# Designing a nanobody against a Panagrolaimus BTB domain-containing protein

Target sequence: MKEKSDNCVEIIEFNPEIVEKMIEFCESDDIKEYENCEEDLFKIAHKYEILVLMEFAVEKMAESLSFSNIEARLQIANLYDLKEFKKWCMQFVFRNNIEIEY

Starting nanobody, numbered sequentially: QVQLVQSGGGLVQAGGSLRLSCAASVRIFFGKTVGWYRQAPGKQRELVADILGFGDTFYADSGKGRFTISRDNAKNTVYLQMNRLKPEDTAVYYCHAGSLASSTEKAWGQGTQVTVSS

Structure prediction before any mutation:
């Protein structure tokens, strides 16, 4: 969990692959392979206040909404106060007649 | 806050076509979603089509296959081409710009009336 090197320890709470993708985005404004990393990319971007990466990750979460991830995506929208993303998620919920927890 | 100015609405017979335009007062920034909602009298505003800030387009079922959204970055303008219009498409159409990651409200255009007569 924690690392002896102070600078390296701050990122160890994220999978090294996610850290590499964050660095890739910061260097090139793109991530070539983000499938299944969207939520983790959002969380790392939010923690380190990388606003453009947050926008990238939210849009990729929006594009990949599915029955299997909708509850987790709504939890993220609520926890981080993403009002526009929540509206997007709710349109998916209504179109698909999904029952959500109260 | 970006200002959005719309044009292109009006009255058309069923089966006809219209092209809506929405010009932004400043360059639309990388990462911004732009598109259209519509609102018929007594109904809630509903999504019609969006271009997401990082690339993909999205179409609501009501206009899928008939409506095409496009963007001209040189003119800071987004377009909605509406073909094979139906009376059910009658509404005020609002363009918008914003970020899905935002906790604040998106920018809205002034609205344009589209009326489709049978």
């Amino acid at each position: 969990m924690k690392e002896k090197s102070d600078n390296c320890v701050e990122i160890i709470e994220f999978n090294p692959e996610i850290v590499e993708k964050m660095i890739e985005f910061c260097e090139s404004d793109d991530i070539k392979e983000y499938e299944n990393c969207e939520e983790d990319l959002f969380k790392i971007a939010h923690k380190y206040e990388i606003l453009v990466l947050m926008e990238f990750a939210v849009e990729k979460m929006a594009e990949s909404l599915s029955f299997s991830n909708i509850e987790a995506r709504l939890q993220i929208a609520n926890l981080y106060d993403l009002k526009e993303f929540k509206k997007w998620c709710m349109q998916f919920v209504f179109r698909n007649n999904i029952e959500i927890e109260y | 806050q970006v200002q959005l100015v719309q044009s292109g609405g009006g009255l058309v017979q069923a089966g006809g076509s219209l092209r809506l335009s929405c010009a932004a007062s400043v360059r639309i920034f990388f990462g911004k979603t732009v598109g259209w909602y519509r609102q018929a009298p007594g109904k809630q505003r509903e999504l019609v089509a969006d271009i997401l800030g990082f690339g993909d387009t999205f179409y609501a079922d009501s206009g899928k296959g008939r409506f095409t959204i496009s963007r001209d970055n040189a003119k800071n303008t987004v377009y909605l081409q509406m073909n094979r219009l139906k009376p059910e498409d009658t509404a005020v159409y609002y363009c918008h710009a914003g970020s899905l990651a935002s906790s604040t409200e998106k920018a809205w255009g002034q609205g344009t009336q589209v009326t489709v007569s049978s």

All structures are computer models, and every binding effect is predicted from their interfaces rather than measured.

## Round 1: Phe54Arg + Ala101Phe

Phe54Arg + Ala101Phe ranks lower than the starting design, which remains the template. Binder Phe54 in CDR2 lies against target Glu55, Phe56 and Glu59, while Ala101 in CDR3 touches target Glu55 and Val58. Arginine might seem suited to this acidic helix, but the variant cannot be placed reliably, and either swap could be responsible.

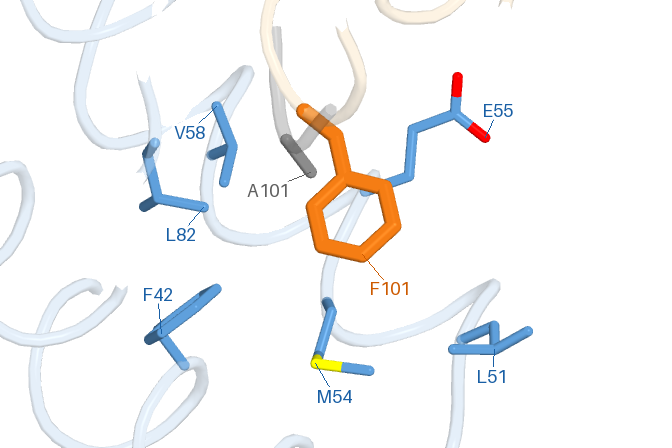
Ala101Phe near target Met54, Glu55 and Val58, with the old side chain gray, the new one orange and target residues blue. Each close-up shows one of several predicted models, with close polar atoms joined by dashes; the text follows the consensus of the predictions, so the two can differ.

## Round 2: Lys32Trp

Lys32Trp is predicted to strengthen binding and becomes the template. This CDR1 swap trades a salt bridge with target Glu55 for only glancing contact with Glu55 and Glu59. Elsewhere, binder Thr33 and Tyr37 gain hydrogen bonds to target Glu84 and Lys87, while binder Lys106 loses its salt bridge to Glu84 and Ala101 leaves target Val58. The benefit may come from reseating the nanobody more than from the ring's own contacts.

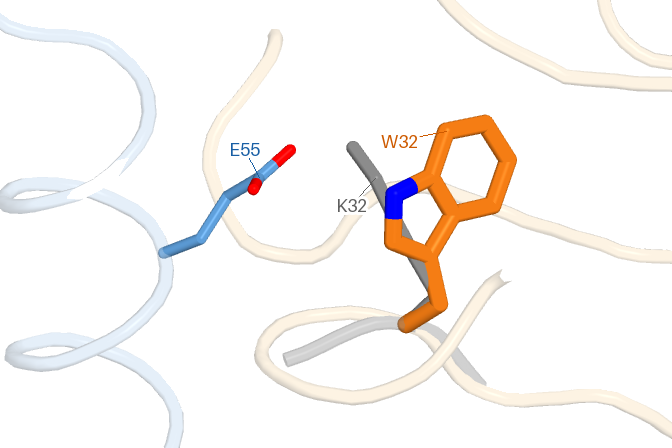
Lys32Trp beside target Glu55, with the two binders superimposed.

## Round 3: Phe58Pro + Ser103Asp

Predicted affinity is far lower with Phe58Pro + Ser103Asp. In the template, CDR2's Phe58 rests against target Gln91, and CDR3's Ser103 against target Asp81. The variant has no dependable binding position. Proline could distort the backbone, and aspartate could repel Asp81.

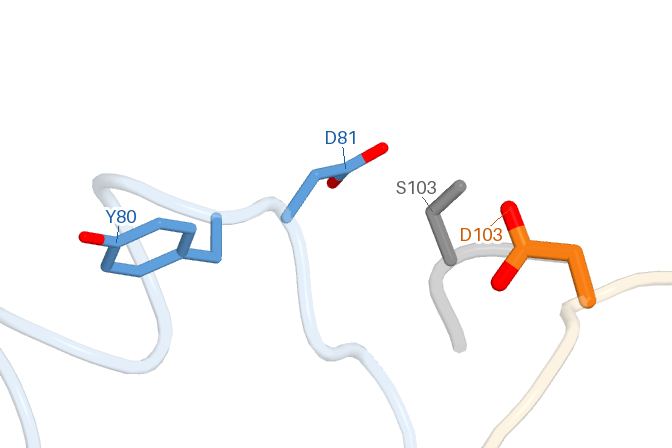
Ser103Asp overlaid on the template's pose, near target Tyr80 and Asp81.

## Round 4: Phe58Ser

Phe58Ser ranks far lower. The serine touches target Trp88 and hydrogen-bonds to Gln91, where the ring only made packing contact. However, binder Thr33 loses its hydrogen bond to target Glu84, binder Phe54 leaves target Glu63, and an unfavorable approach of binder Asp50 to Glu84 disappears. These mixed changes do not readily explain so large a drop.

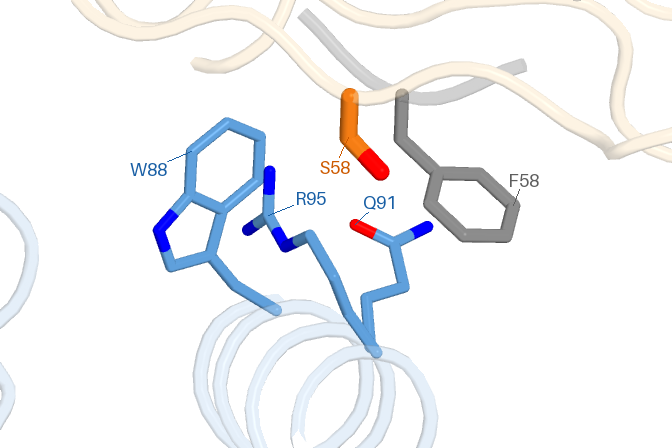
Phe58Ser with target Trp88, Gln91 and Arg95.

## Round 5: Leu100Gln + Ser102Thr

With Leu100Gln + Ser102Thr, predicted binding is greatly reduced. Binder Leu100 in CDR3 nestles against target Val58, Glu84 and Phe85, whereas Ser102 only grazes target Asp81 and Leu82. No trustworthy complex emerges. A polar amide in that largely hydrophobic patch is the likelier problem, though it is not tested alone.

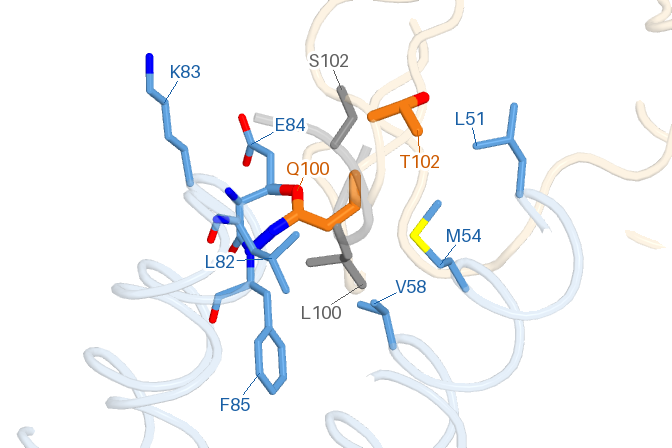
Leu100Gln + Ser102Thr near target Val58, Leu82, Glu84 and Phe85.

## Round 6: Thr33Tyr + Leu100Ile + Ser102Asp

Thr33Tyr + Leu100Ile + Ser102Asp is predicted to weaken binding sharply. The swaps replace a CDR1 threonine that meets target Glu84 and Trp88, reshape the leucine beside target Phe85, and add negative charge near target Asp81. Bulk, branching or repulsion could each matter, and the uncertain model cannot distinguish them.

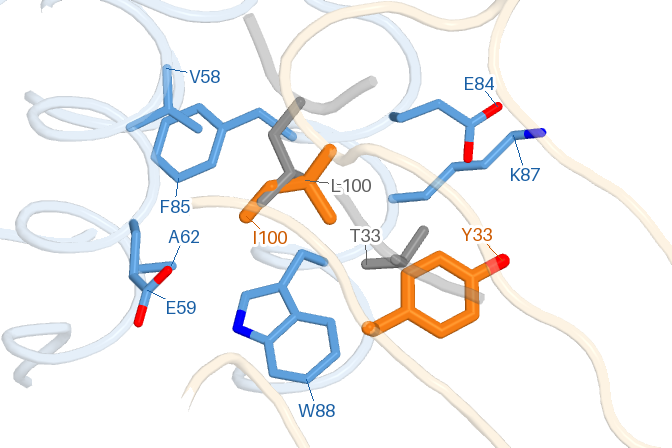
Thr33Tyr and Leu100Ile near target Val58, Glu84, Phe85 and Trp88.

## Round 7: Leu100Val

Leu100Val alone ranks far below the template and leaves the binding geometry unresolved. Hydrophobicity by itself appears insufficient here. Valine is shorter than leucine and branches next to the backbone, so it may fail to reach target Val58 and Phe85.

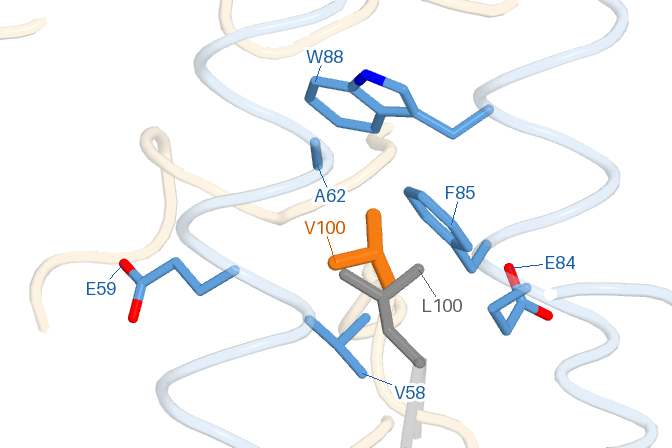
Leu100Val among target Val58, Ala62, Glu84 and Phe85.

## Round 8: Trp32Lys + Ser103Tyr

For Trp32Lys + Ser103Tyr, predicted affinity is much lower. Lysine could restore the salt bridge to target Glu55, but no convincing arrangement is found. The variant differs from the starting design only by Ser103Tyr, which suggests that a large ring fits poorly where serine meets target Asp81.

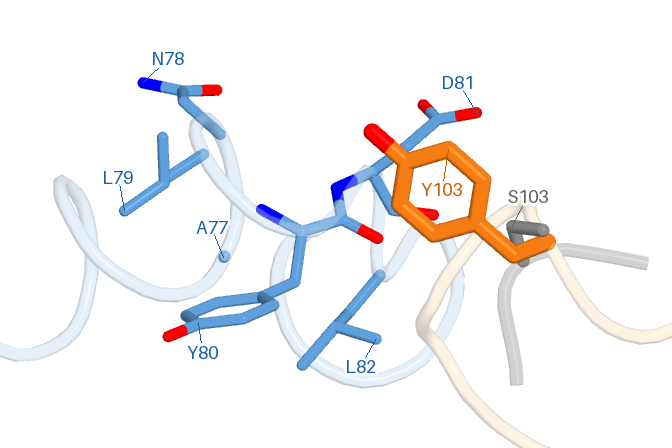
Ser103Tyr overlaid on the template's pose, near target Tyr80, Asp81 and Leu82.

## Round 9: Asp50Tyr

Asp50Tyr greatly reduces predicted binding. This CDR2 aspartate sits unfavorably near target Glu84 but forms a salt bridge with target Lys87. With tyrosine, the nanobody's placement becomes uncertain. Losing the bridge or adding bulk probably outweighs any relief from repulsion.

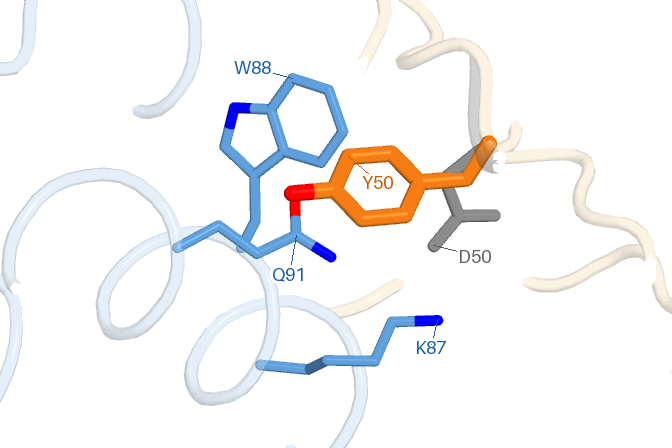
Asp50Tyr overlaid on the template's pose, with target Lys87, Trp88 and Gln91.

## Round 10: Gly31Asn + His96Arg + Leu100Lys

Gly31Asn + His96Arg + Leu100Lys ranks far lower. CDR1's Gly31 makes a backbone hydrogen bond to target Glu59, and CDR3's His96 only brushes target Glu84. The added positive charges might complement Glu84, yet no reliable interface results. Lysine may suit the Val58 and Phe85 patch poorly, or asparagine may disturb the loop.

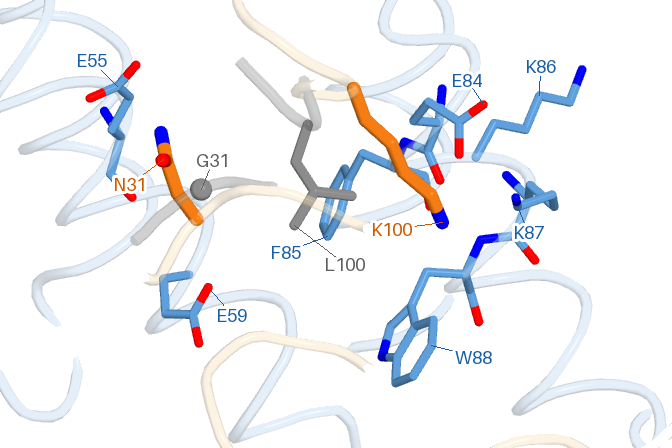
Gly31Asn and Leu100Lys overlaid on the template's pose, near target Glu59, Glu84 and Phe85.

## Round 11: Gly31Asn + Phe58Tyr + Ser99Ile

Predicted binding falls steeply with Gly31Asn + Phe58Tyr + Ser99Ile. Besides replacing the glycine bonded to target Glu59, the swaps add a hydroxyl near target Gln91 and enlarge a CDR3 residue that skims target Glu84. The modelled complex is again doubtful. Gly31Asn is shared with the previous round, making it a suspect without isolating it.

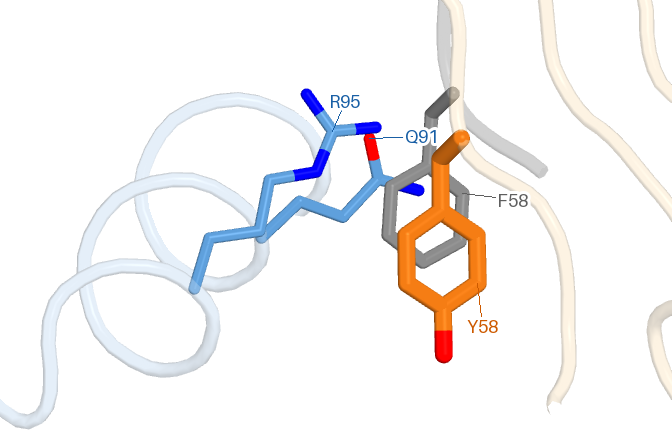
Phe58Tyr beside target Gln91 and Arg95.

## Round 12: Leu52His + Thr57Gln + Ser102Tyr

Leu52His + Thr57Gln + Ser102Tyr has far lower predicted affinity. CDR2's Leu52 fits against target Glu59, Ala62 and Trp88. Binder Thr57 only grazes target Trp88 and Arg95, and Ser102 is similarly peripheral. Losing the leucine's nonpolar fit is a plausible cause, but the variant's contacts are too uncertain to tell.

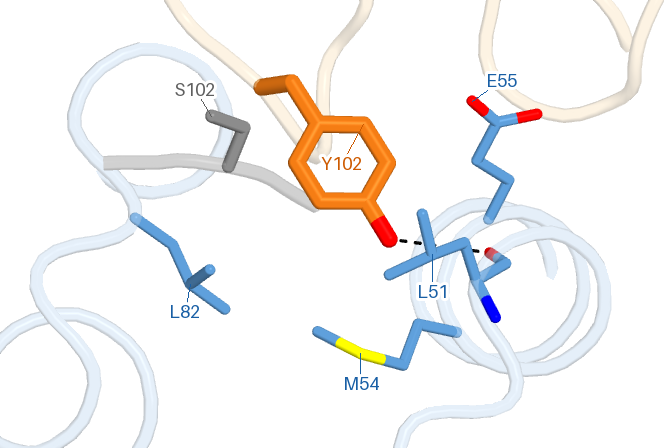
Ser102Tyr near target Leu51, Met54, Glu55 and Leu82.

## Round 13: Phe29Ile + Leu100His

Phe29Ile + Leu100His ranks far lower, and its position on the target is unsettled. CDR1's Phe29 has little contact beyond brushing target Glu59, though it could support its loop. Histidine's rigid, polar ring may be a poor substitute for leucine against target Val58 and Phe85.

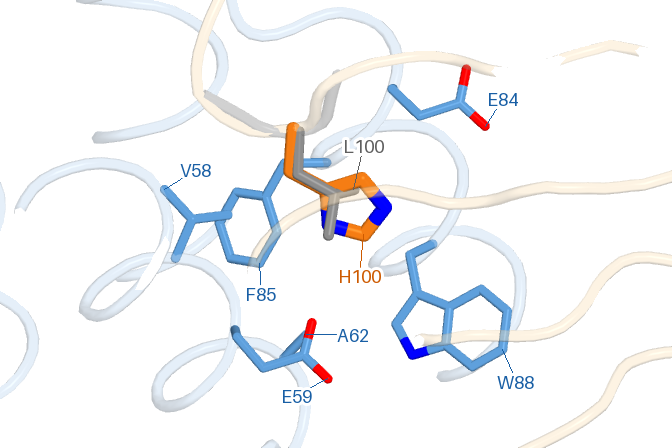
Leu100His among target Val58, Glu84, Phe85 and Trp88.

## Round 14: Phe58Tyr

Phe58Tyr leaves predicted binding essentially unchanged and is not kept. Tyrosine retains the ring's contact with target Gln91 and also reaches Trp88, without evident benefit. Its tolerance here suggests that the drop in round 11 needed Gly31Asn, Ser99Ile or both.

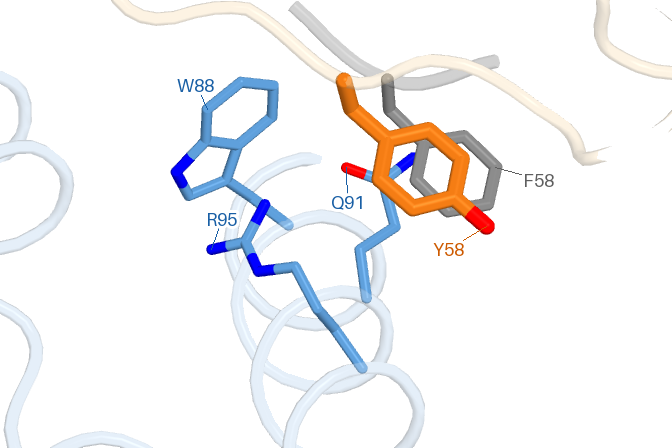
Phe58Tyr with target Trp88, Gln91 and Arg95.

## Round 15: Gly53Ile + Asp56Asn + His96Asn

Gly53Ile + Asp56Asn + His96Asn is predicted to weaken binding. CDR2's Gly53 has a backbone hydrogen bond to target Glu59, which isoleucine reduces to a light touch. Binder Asn56, like the aspartate, only skims target Glu63 and Trp88, now also Ala62. Asn96 loses the faint contact with target Glu84, and binder Phe54 leaves Glu63. The missing backbone bond is a likely contributor.

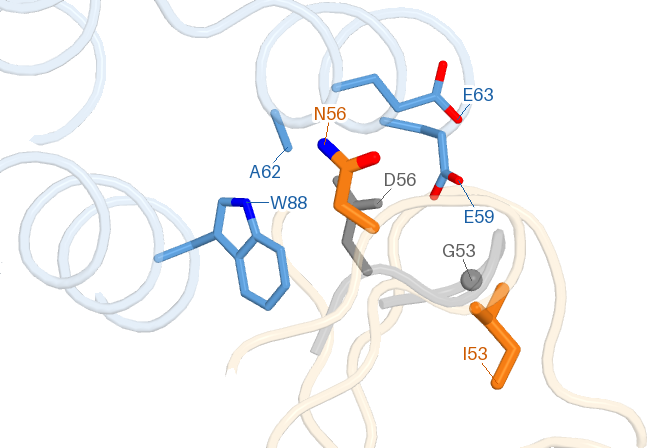
Gly53Ile and Asp56Asn near target Glu59, Ala62, Glu63 and Trp88.

## Round 16: Thr33Val + Leu100Met

Predicted affinity is higher with Thr33Val + Leu100Met, and both swaps enter the template. Binder Val33 gives up the hydrogen bond to target Glu84 but stays against Trp88. Met100 keeps leucine's contacts with target Val58, Glu84 and Phe85 and extends to Glu59 and Ala62. Binder Asp50 also no longer sits near Glu84. Methionine's long, flexible, nonpolar chain may fill the patch better, although neither swap is tested separately.

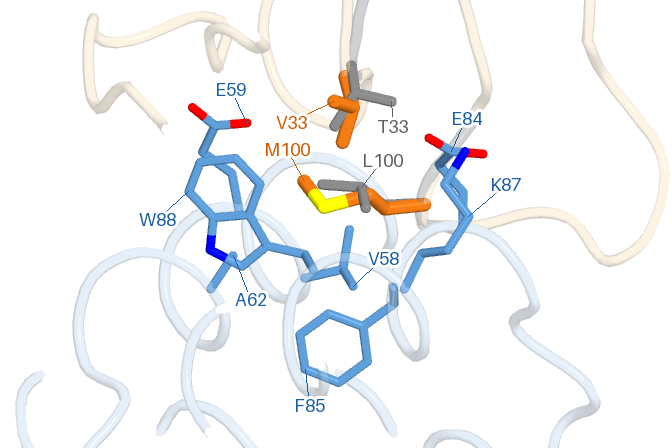
Thr33Val + Leu100Met with target Val58, Ala62, Glu84, Phe85 and Trp88.

## Round 17: Phe54Gly + Asp56Val + Phe58Ser

Phe54Gly + Asp56Val + Phe58Ser ranks higher and becomes the template. Binder Gly54 sheds the ring's packing against target Glu59 and Glu63 but keeps the backbone bond to Glu59. Val56 removes a negative charge near Glu63 and leans on target Trp88. Ser58 still touches Trp88 and replaces packing against target Gln91 and Arg95 with hydrogen bonds. Binder Phe30 shifts from target Val52 and Glu55 to Lys60.

Phe58Ser alone ranked far lower in round 4, so its effect seems to depend on its surroundings. Charge relief and the new hydrogen bonds may both help here.

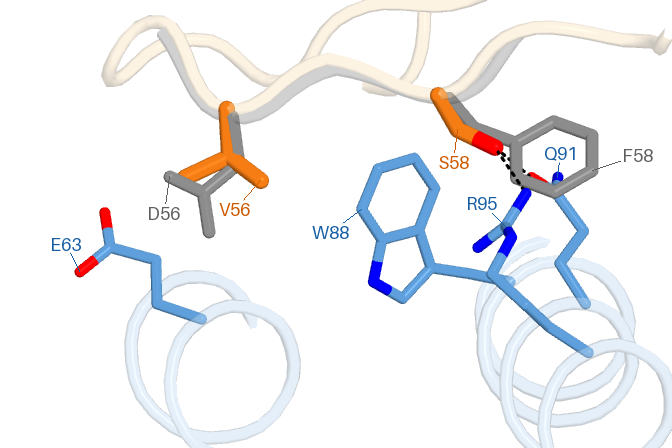
Asp56Val and Phe58Ser near target Glu63, Trp88, Gln91 and Arg95.

## Round 18: Ala101Ile + Ser103Pro

With Ala101Ile + Ser103Pro, predicted binding is about unchanged, so the template stays. Binder Ile101 adds target Val58 to alanine's contacts with Met54 and Glu55, while Pro103 loses hold of target Asp81. Binder Phe30 regains Glu55, but Gly31 loses its backbone bond to that residue. Gains and losses may cancel.

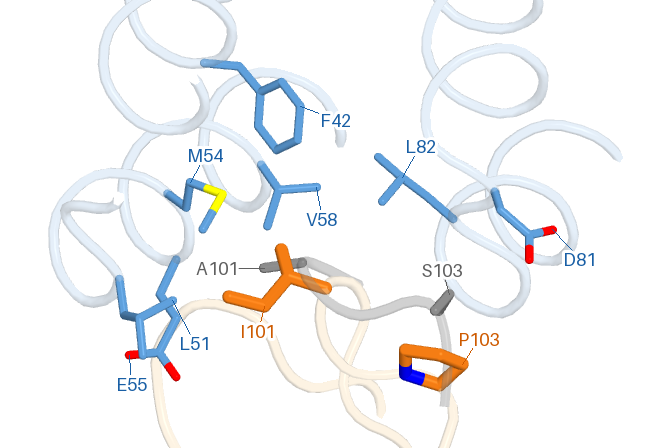
Ala101Ile + Ser103Pro near target Met54, Glu55, Val58 and Asp81.

## Round 19: Thr57Ala + Ala101Ile + Ser103Pro

Thr57Ala + Ala101Ile + Ser103Pro ranks level with the template and is not adopted. Binder Ala57 grazes target Trp88 as threonine does. Ile101 now adds target Leu51 as well as Val58, Pro103 again leaves Asp81, and binder Leu47 reaches target Gln91. The extra packing brings no clear predicted gain.

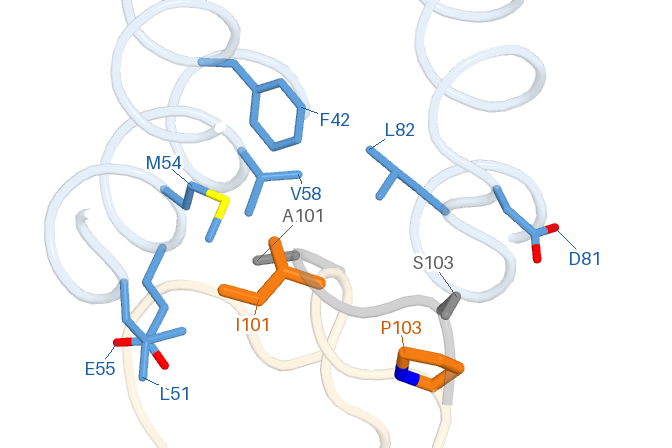
Ala101Ile + Ser103Pro near target Leu51, Met54, Val58 and Asp81.

## The final design

The best design is the round 17 template, carrying Lys32Trp + Thr33Val + Phe54Gly + Asp56Val + Phe58Ser + Leu100Met. It ranks far higher than the start, and its interface is modelled with confidence.

Final sequence: QVQLVQSGGGLVQAGGSLRLSCAASVRIFFGWVVGWYRQAPGKQRELVADILGGGVTSYADSGKGRFTISRDNAKNTVYLQMNRLKPEDTAVYYCHAGSMASSTEKAWGQGTQVTVSS

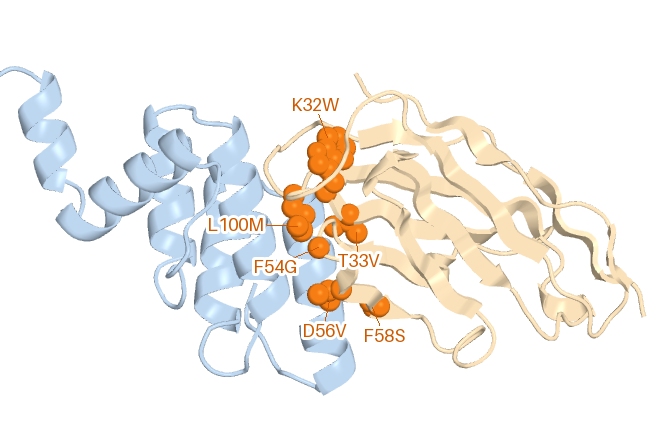
The final complex, with the target pale blue, the binder pale orange and the side chains that differ from the start as orange spheres.

## What this target wants from a binder

The predictions favor nonpolar coverage of two neighboring helical surfaces. Binder position 100 suits leucine or methionine against target Val58 and Phe85. Target Trp88 is surrounded by binder Val33, Asp50, Leu52, Val56 and Ser58, with Leu52 also reaching target Ala62. Binder Phe30 and Ala101 add packing near target Phe56 and Met54, respectively.

Target Glu59 is held by the backbones of binder Gly31, Gly53 and Gly54, which argues for keeping those glycines. Asp50 and Ser58 hydrogen-bond to target Gln91, and Ser58 also to Arg95, though that serine is favored only within the remodelled interface. Tryptophan is preferred to lysine at binder position 32, despite the lost salt bridge.

The predictions disfavor valine at binder position 100 and tyrosine at 50 or 103. Evidence from combined swaps also cautions against polar residues at 100 and negative charge near target Glu63 or Asp81. An added contact does not guarantee better predicted binding, so each swap needs judging within the whole interface.